Reshaping a minibinder against a bacterial ester cyclase

Target, a bacterial ester cyclase or one domain of it: MTSYFKAIRSAFDDRSIRRGIIIAEGQLVACQTWIEGTFVREFTMSPAGPLPPNGRRVIFDLINIFRFDDQGRLVEEWVRTDYRSFLRQLGAEGR

Starting binder, 63 residues: MKFNIDLKEALEELKEKFKEDEKVQAKADDYIKQFQKEKGGLSKKELLKIFLFIFEVLLSVLN

In silico complex, binder last:
Amino acid sequence: MTSYFKAIRSAFDDRSIRRGIIIAEGQLVACQTWIEGTFVREFTMSPAGPLPPNGRRVIFDLINIFRFDDQGRLVEEWVRTDYRSFLRQLGAEGR
Amino acid sequence: MKFNIDLKEALEELKEKFKEDEKVQAKADDYIKQFQKEKGGLSKKELLKIFLFIFEVLLSVLN
């Protein structure tokens, strides 16, 4: 379901995405991704639960690894990020 | 995290959700046609492009 993406669209203005390194081997594709937005409304689906806005520019820095099967279906994803940094930018650490 | 996402089906669902967005309609149609043309399957880089397009639309960041 798209509720997570709706929550992001509702909470952040001036959203953008950039990609960095993209490499593929066998069934796997890895990429760097940066997602940015200005935190201006409540973010109901943050990792720390609902958070009030703080007006700050937030950068969500990701490494993604995707696996596509022989039929071209996306079957697995690993995501890594610095959740402490992300939560700090959202104003959640120190609560 | 495990999935079972057919990207062609995901493109069709995206078109239904964003019916009034001409750019989404046009790009999704082009990718759907690629599935029809590539009988041997799309490369992993092509599959990634399609997935990233879907992701960008869901975040409303499509250029």

The site is mostly a sheet of strands, bordered by loops and a helix. The binder's N-terminal loop makes backbone hydrogen bonds with target L74, V75 and E77. Its third helix lies across the sheet, running from target Q27 and F68, past V29, F66 and R19, to a pocket around F5, I8 and I35.

All structures and binding outcomes here come from computation, not from experiment. Each design applies its swaps to the best design so far, and swaps always name binder residues.

Design 1. F3L+Q36E+L52F+L59F changes the loop and two helices. Binder F3 lies along target L74 to E77, while Q36 has no lasting contact. Binder L52 touches target R19, and binder L59 meets target F5, I8 and I35. Predicted affinity rises, and all four swaps are kept. Binder F52 adds target C31 and F66, binder F59 trades target F5 for R15 and I17, and binder L3 keeps the backbone bond to target V75. The new rings may fill the site better, though their individual effects are not separated here.

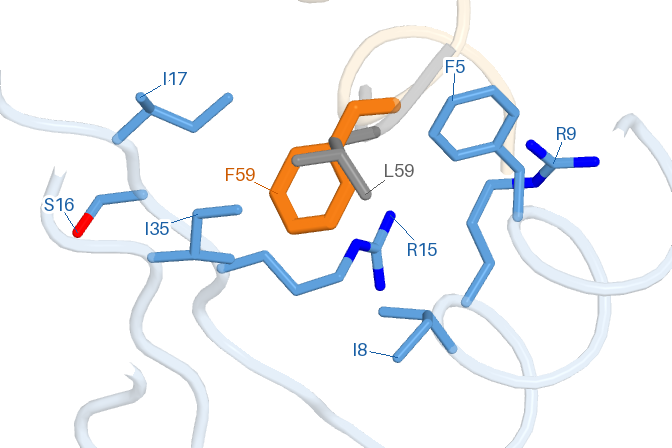
L59F beside target F5, I8, R15, I17 and I35, with the old side chain gray, the new one orange and the target's residues blue. Only one of the repeated predictions is pictured each time, with dashes for its possible hydrogen bonds; the discussion ignores those that don't recur across predictions.

Design 2. I5V+E56H+L58Y+F59Y alters four contacts: I5 bonds to and rests on target L74, E56 forms a salt bridge with target R19, L58 bonds through its backbone to target R9, and F59 occupies the pocket. The design ranks worse and is dropped. It cannot be placed reliably on the target, so its contacts are unknown. Burying a tyrosine hydroxyl in the largely nonpolar pocket is one possible cost.

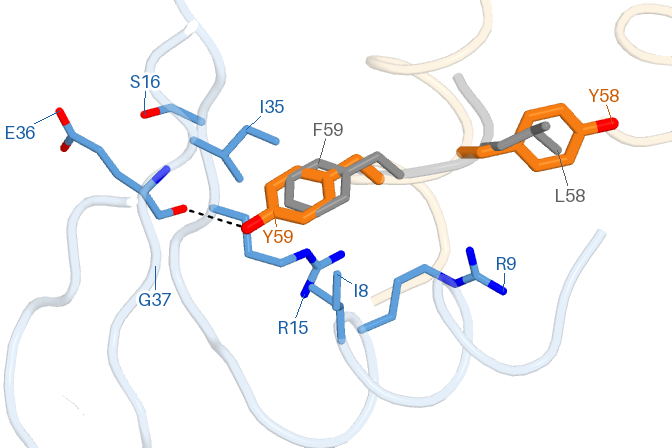
F59Y and L58Y near target I8, R9, R15 and I35.

Design 3. L3F+L48V+E56L+L62K replaces L3 on target L74 and V75, L48 on target I22, V29, C31 and F66, the salt-bridging E56, and L62, which grazes target R9 and R15. The ranking is about unchanged, and nothing is kept. Binder F3 regains target E76 and E77, binder V48 trades target C31 for F68, and binder L56 lies on target S16 and I17. Binder F59 loses target I17, so gains and losses may cancel.

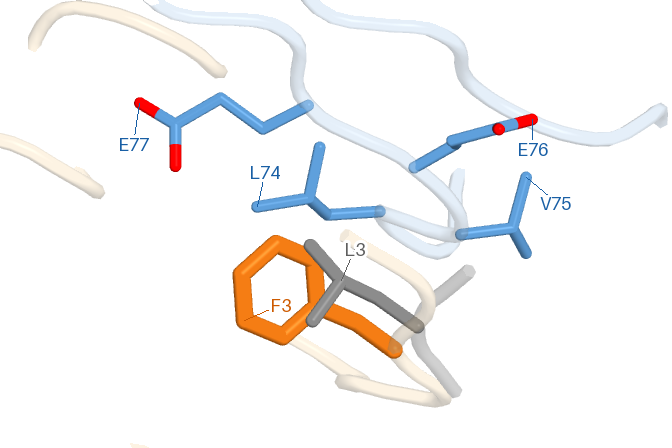
L3F along target L74, V75, E76 and E77.

Design 4. L48A shortens a third-helix side chain that sits against target I22, V29, C31 and F66. The swap is predicted to improve binding and is carried forward. Alanine touches only target V29 and F68, so added contact does not explain the gain. Leucine may have been crowded here, with a methyl group letting the helix settle more comfortably on the sheet.

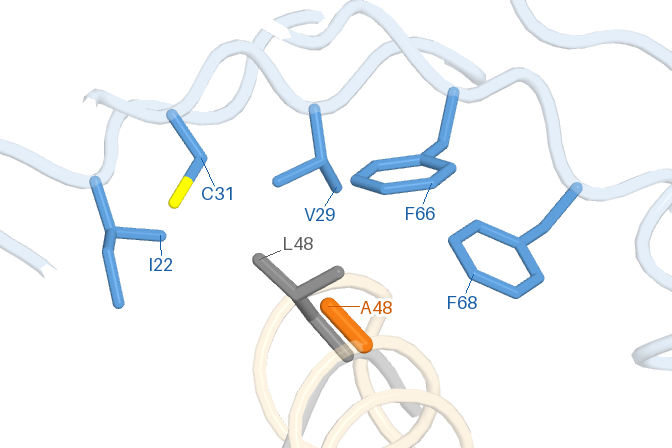
L48A facing target I22, V29, C31, F66 and F68.

Design 5. K44L replaces a lysine early in the third helix that leans on target Q27 and F68. Predicted affinity holds about level, and lysine stays. Leucine adds target A24, E25, L28 and V29, while binder A48 loses target F68. A wider footprint on this partly polar edge apparently brings no net benefit.

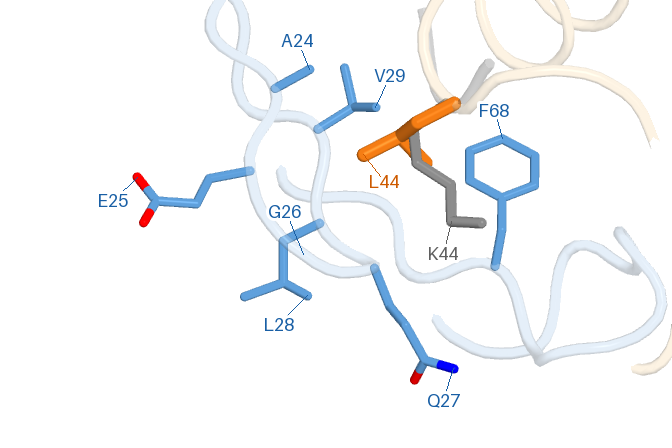
K44L beside target A24, E25, Q27, L28, V29 and F68.

Design 6. L3D+E56I changes L3, here against target L74, V75 and E76, and E56, which now only brushes target I17 and R19. The design is far inferior by the score and is discarded. No dependable bound arrangement emerges. Aspartate would bring a negative charge near target E76 and E77 and remove nonpolar packing, a plausible cause, although E56I may contribute.

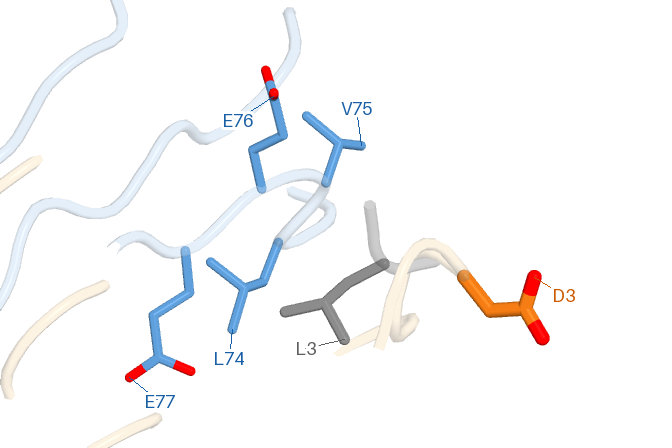
L3D, laid onto the earlier design's pose, beside target L74, V75, E76 and E77.

Design 7. K23E+K44A replaces two lysines: K23 in the second helix, with no persistent target contact, and K44 on target Q27 and F68. The pair ranks better and becomes the best design so far. Alanine retains target Q27. Binder L7 gains a backbone hydrogen bond with target G72, while binder N4 loses its bond to target R73. Less bulk at position 44 may help the loop settle, but an effect of K23E cannot be excluded.

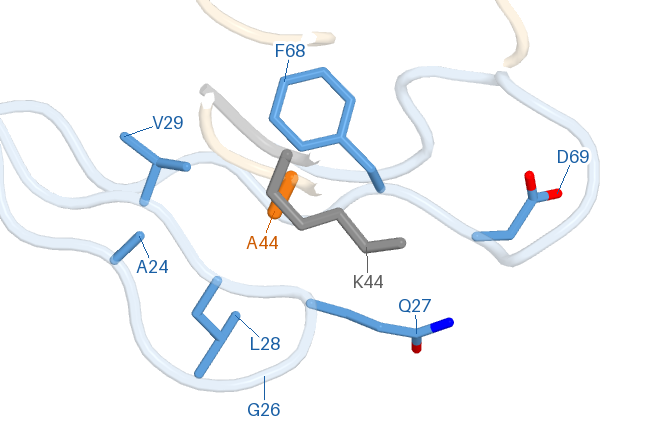
K44A near target G26, Q27, V29 and F68.

Design 8. K2N+F52W removes a lysine near the like-charged target R67 and enlarges the ring lying on target R19, C31 and F66. Predicted affinity falls, so neither swap is kept. Tryptophan reaches target I22 and V29 as well, and asparagine skims target V75 and E76. Since relieving charge repulsion should generally help, an oversized ring is the likelier problem, though the contacts do not show it.

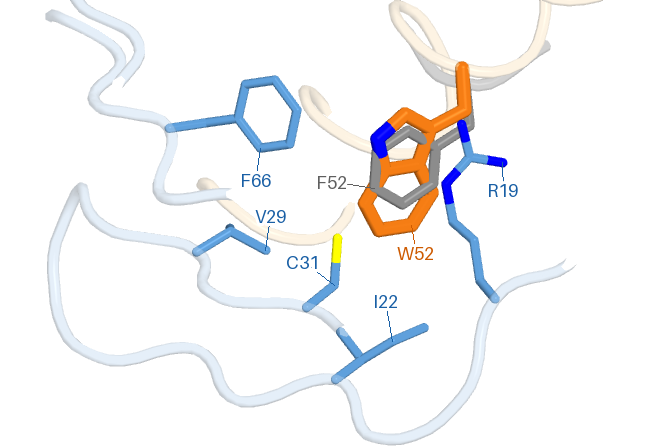
F52W against target R19, I22, V29, C31 and F66.

Design 9. L3A+L47Y shrinks the loop leucine on target L74 and V75 and enlarges the helix leucine on target F68 and G72. By the score it is about a tie, and both leucines stay. The new residues keep the same partners, and binder N4 gains a backbone bond with target L74. Position 3 seems to depend more on its backbone bond than on side-chain size.

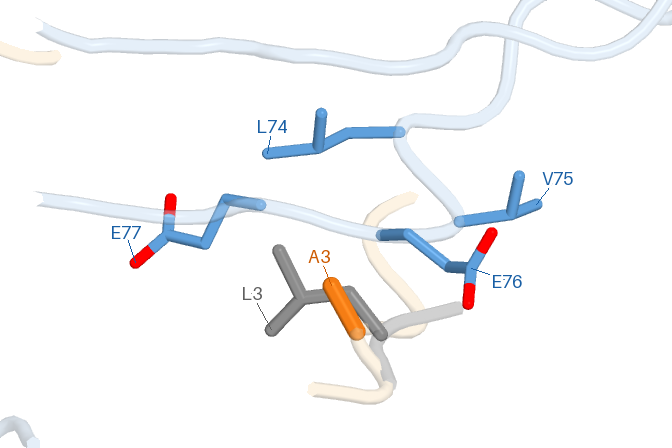
L3A alongside target L74, V75, E76 and E77.

Design 10. L3K+A44E+K45L+L58P replaces L3 on target L74 and V75, A44 on target Q27, K45 on target I22 and A24, and L58, just within reach of target R9. The set is predicted to impair binding severely and is dropped. Binder K3 keeps its backbone bond but loses its packing, and the bonds from binder M1 and L7 to target E77 and G72 disappear. Binder E44 adds target G26 and F68. The loop probably loosens, and proline, lacking a backbone NH, may also distort the third helix.

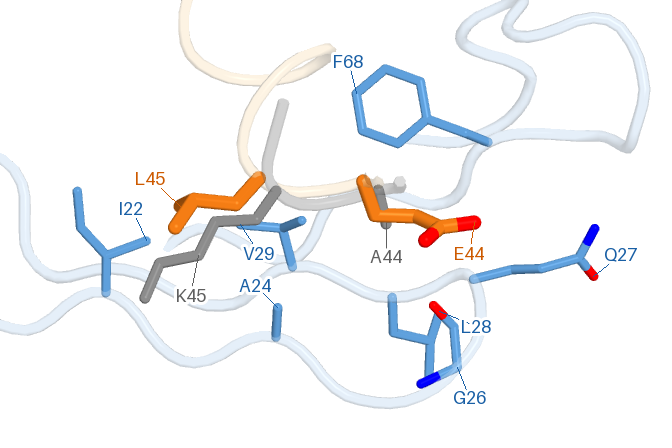
A44E and K45L near target I22, A24, G26, Q27 and F68.

Design 11. Q34L changes a second-helix glutamine that has no regular contact with the target. The design ranks about the same and is not adopted. Leucine finds no partner either, so the extra nonpolar surface presumably has nothing on the target to bury itself against.

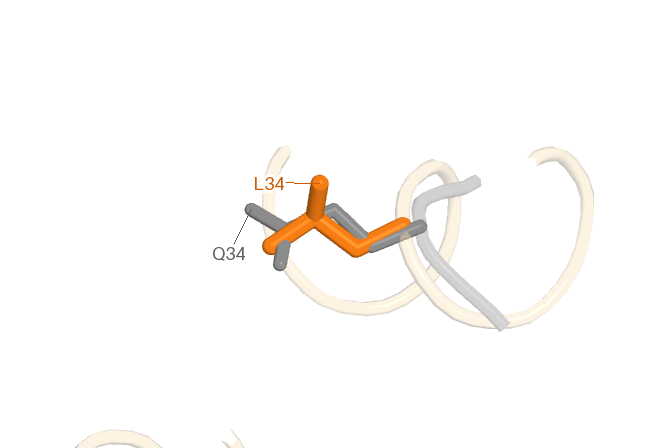
Q34L, with no target residue close enough to draw.

Design 12. L47Q+S60K replaces L47, on target F68 and G72, and S60, in glancing contact with target R15. Predicted affinity hardly moves, and the best design so far stands. Glutamine keeps target F68 and hydrogen-bonds to the backbone of target D69, while binder L7 and F35 now rest on target G72. Lysine only grazes target R15 and S16. Position 47 may tolerate a polar residue that finds a bonding partner.

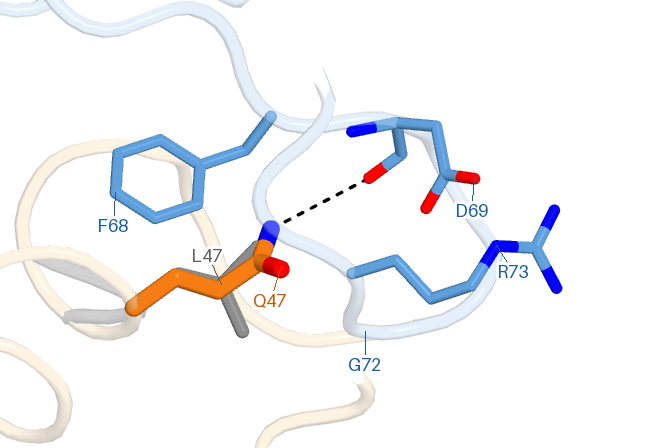
L47Q beside target F68, D69, G72 and R73.

Design 13. L47A+F52I trims the leucine on target F68 and G72 and removes the ring on target R19, C31 and F66. This design ranks far worse and is set aside. Alanine retains only target F68, and isoleucine only target R19. Binder L7 loses its bond to target G72, and binder E56 its salt bridge to target R19. Thinning two contacts together probably leaves the helix poorly supported.

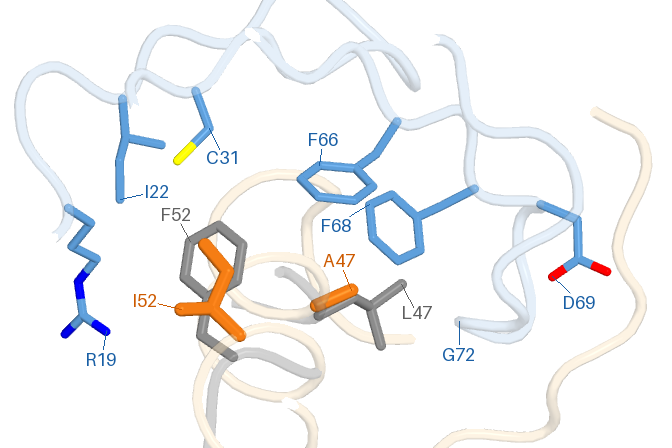
F52I and L47A with target R19, C31, F66, F68 and G72.

Design 14. I5H+F51M changes two residues that both rest on target L74, with F51 also covering target F66. Predicted affinity falls sharply, and neither swap is retained. Histidine keeps the backbone bond to target L74 but no longer packs against it. Methionine keeps both partners and adds target F68, while binder F55 loses target I17 and binder E56 loses its salt bridge. The pair may disturb a nonpolar cluster joining loop, helix and target.

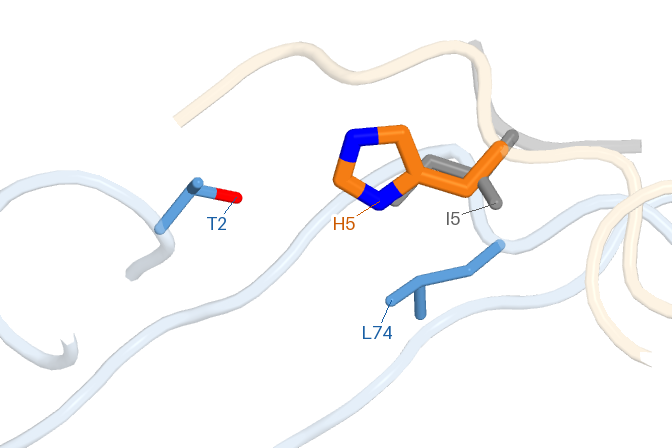
I5H near target T2 and L74.

Design 15. I5Y+A44W+F59T+S60W replaces I5 on target L74, A44 on target Q27, F59 among target F5, I8, R15, I17 and I35, and S60 at the fringe of target R15. The result is far inferior by the score and is discarded. Its placement is too uncertain for contacts to be read. Threonine probably underfills the pocket, and the three large rings may add crowding.

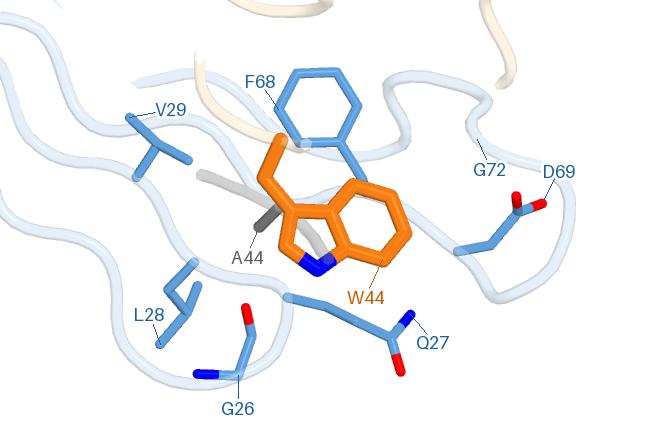
A44W beside target G26, Q27, V29, F68 and D69.

Design 16. F52L restores the starting leucine where phenylalanine covers target R19, C31 and F66. The swap is predicted to impair binding, so phenylalanine stays. Leucine misses target C31, and binder L7 loses its bond to target G72, although binder N4 regains one to target R73. This single swap shows that the predictions prefer phenylalanine here, probably because its flat ring spans the patch more fully.

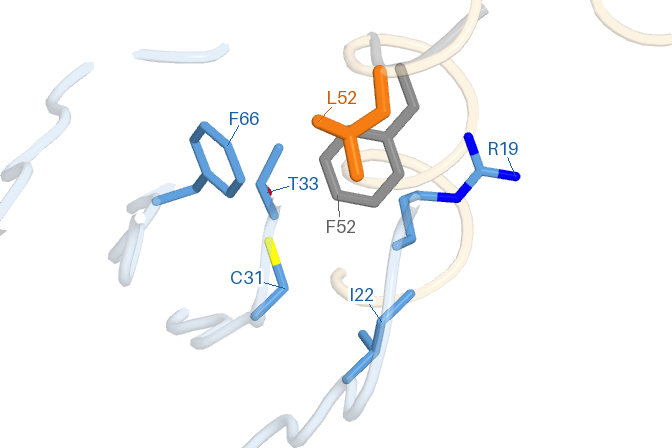
F52L facing target R19, I22, C31, T33 and F66.

Design 17. K45L+S60I puts nonpolar residues in place of K45, on target I22 and A24, and S60, which brushes target R15. The design is superior by the score, and both swaps are kept. Isoleucine rests on target S16, whereas leucine makes only light contact with target I22, A24 and V29. New packing or the removal of a charge from a nonpolar patch could account for the gain, and neither swap is tested alone.

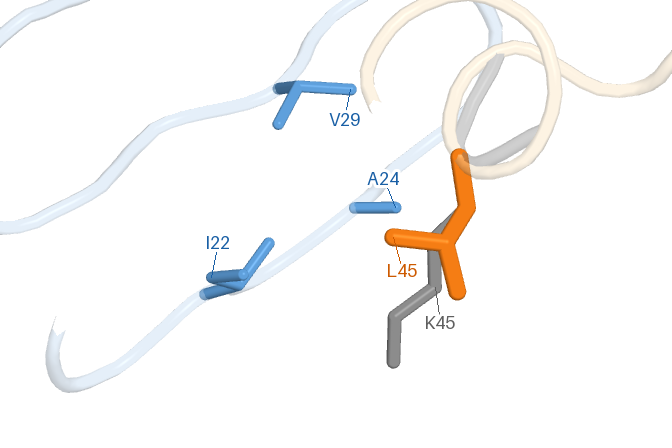
K45L near target I22, A24 and V29.

Design 18. K2Y+N4W+I5E+F55V changes K2 and N4, which skim the target between R73 and E76, along with I5 on target L74 and F55 on target F5 and I17. Predicted affinity falls steeply, and the swaps are dropped. The prediction yields no trustworthy complex. A charge against target L74 and a gap left by the ring at position 55 are both plausible causes.

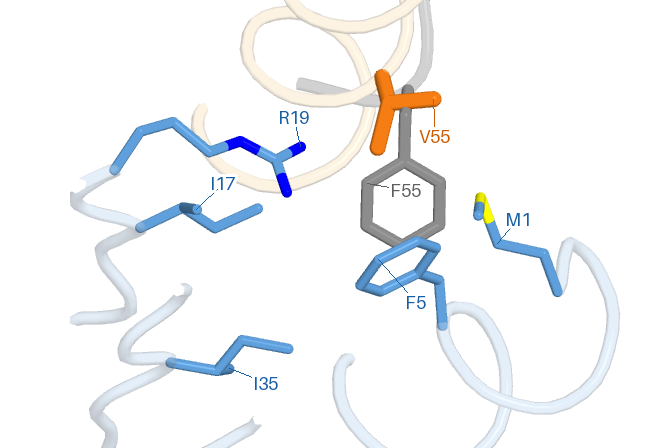
F55V beside target F5, I17, R19 and I35.

Design 17 is the best overall and ranks far better than the start, carrying F3L+K23E+Q36E+K44A+K45L+L48A+L52F+L59F+S60I.

Final binder: MKLNIDLKEALEELKEKFKEDEEVQAKADDYIKQFEKEKGGLSALELAKIFFFIFEVLFIVLN

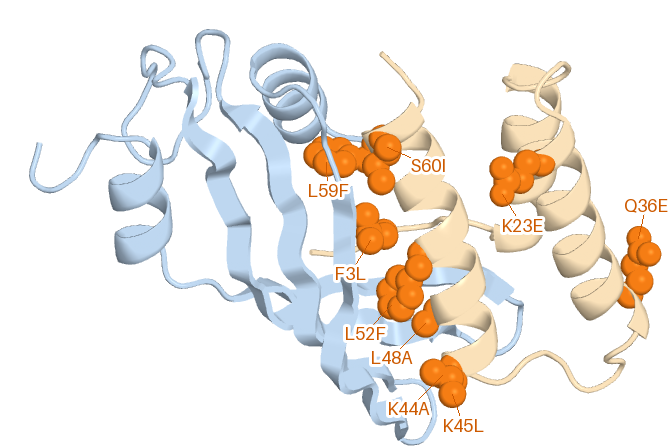
The whole final complex, with the target pale blue, the binder pale orange and the side chains that differ from the start as orange spheres.

The predictions favor a binder that pairs its backbone with the target's strand and lays a nonpolar helix across the sheet. Binder M1, L3, I5 and L7 make backbone bonds with target E77, V75, L74 and G72, respectively. Position 3 appears to accept nonpolar side chains of several sizes. Isoleucine is the safest choice at position 5, since every design replacing it ranks worse, though always with other swaps present.

On the helix, the predictions favor phenylalanine at binder position 52, over target R19, C31 and F66, and alanine at 48, facing target V29 and F68. Single swaps support both. The case for binder F51 on target F66 and L74, binder F55 on target F5 and I17, and binder F59 in the pocket rests on combined swaps. So does the case for a small residue at binder position 44, nonpolar ones at 45 and 60, and something longer than alanine at 47.

The changes to avoid, by these predictions, are charges at binder positions 3 and 5, proline in the third helix, and smaller side chains in the row of phenylalanines. Extra bulk also calls for caution, since leucine at 48 and tryptophan at 52 each touch more of the target, yet belong to designs that rank worse.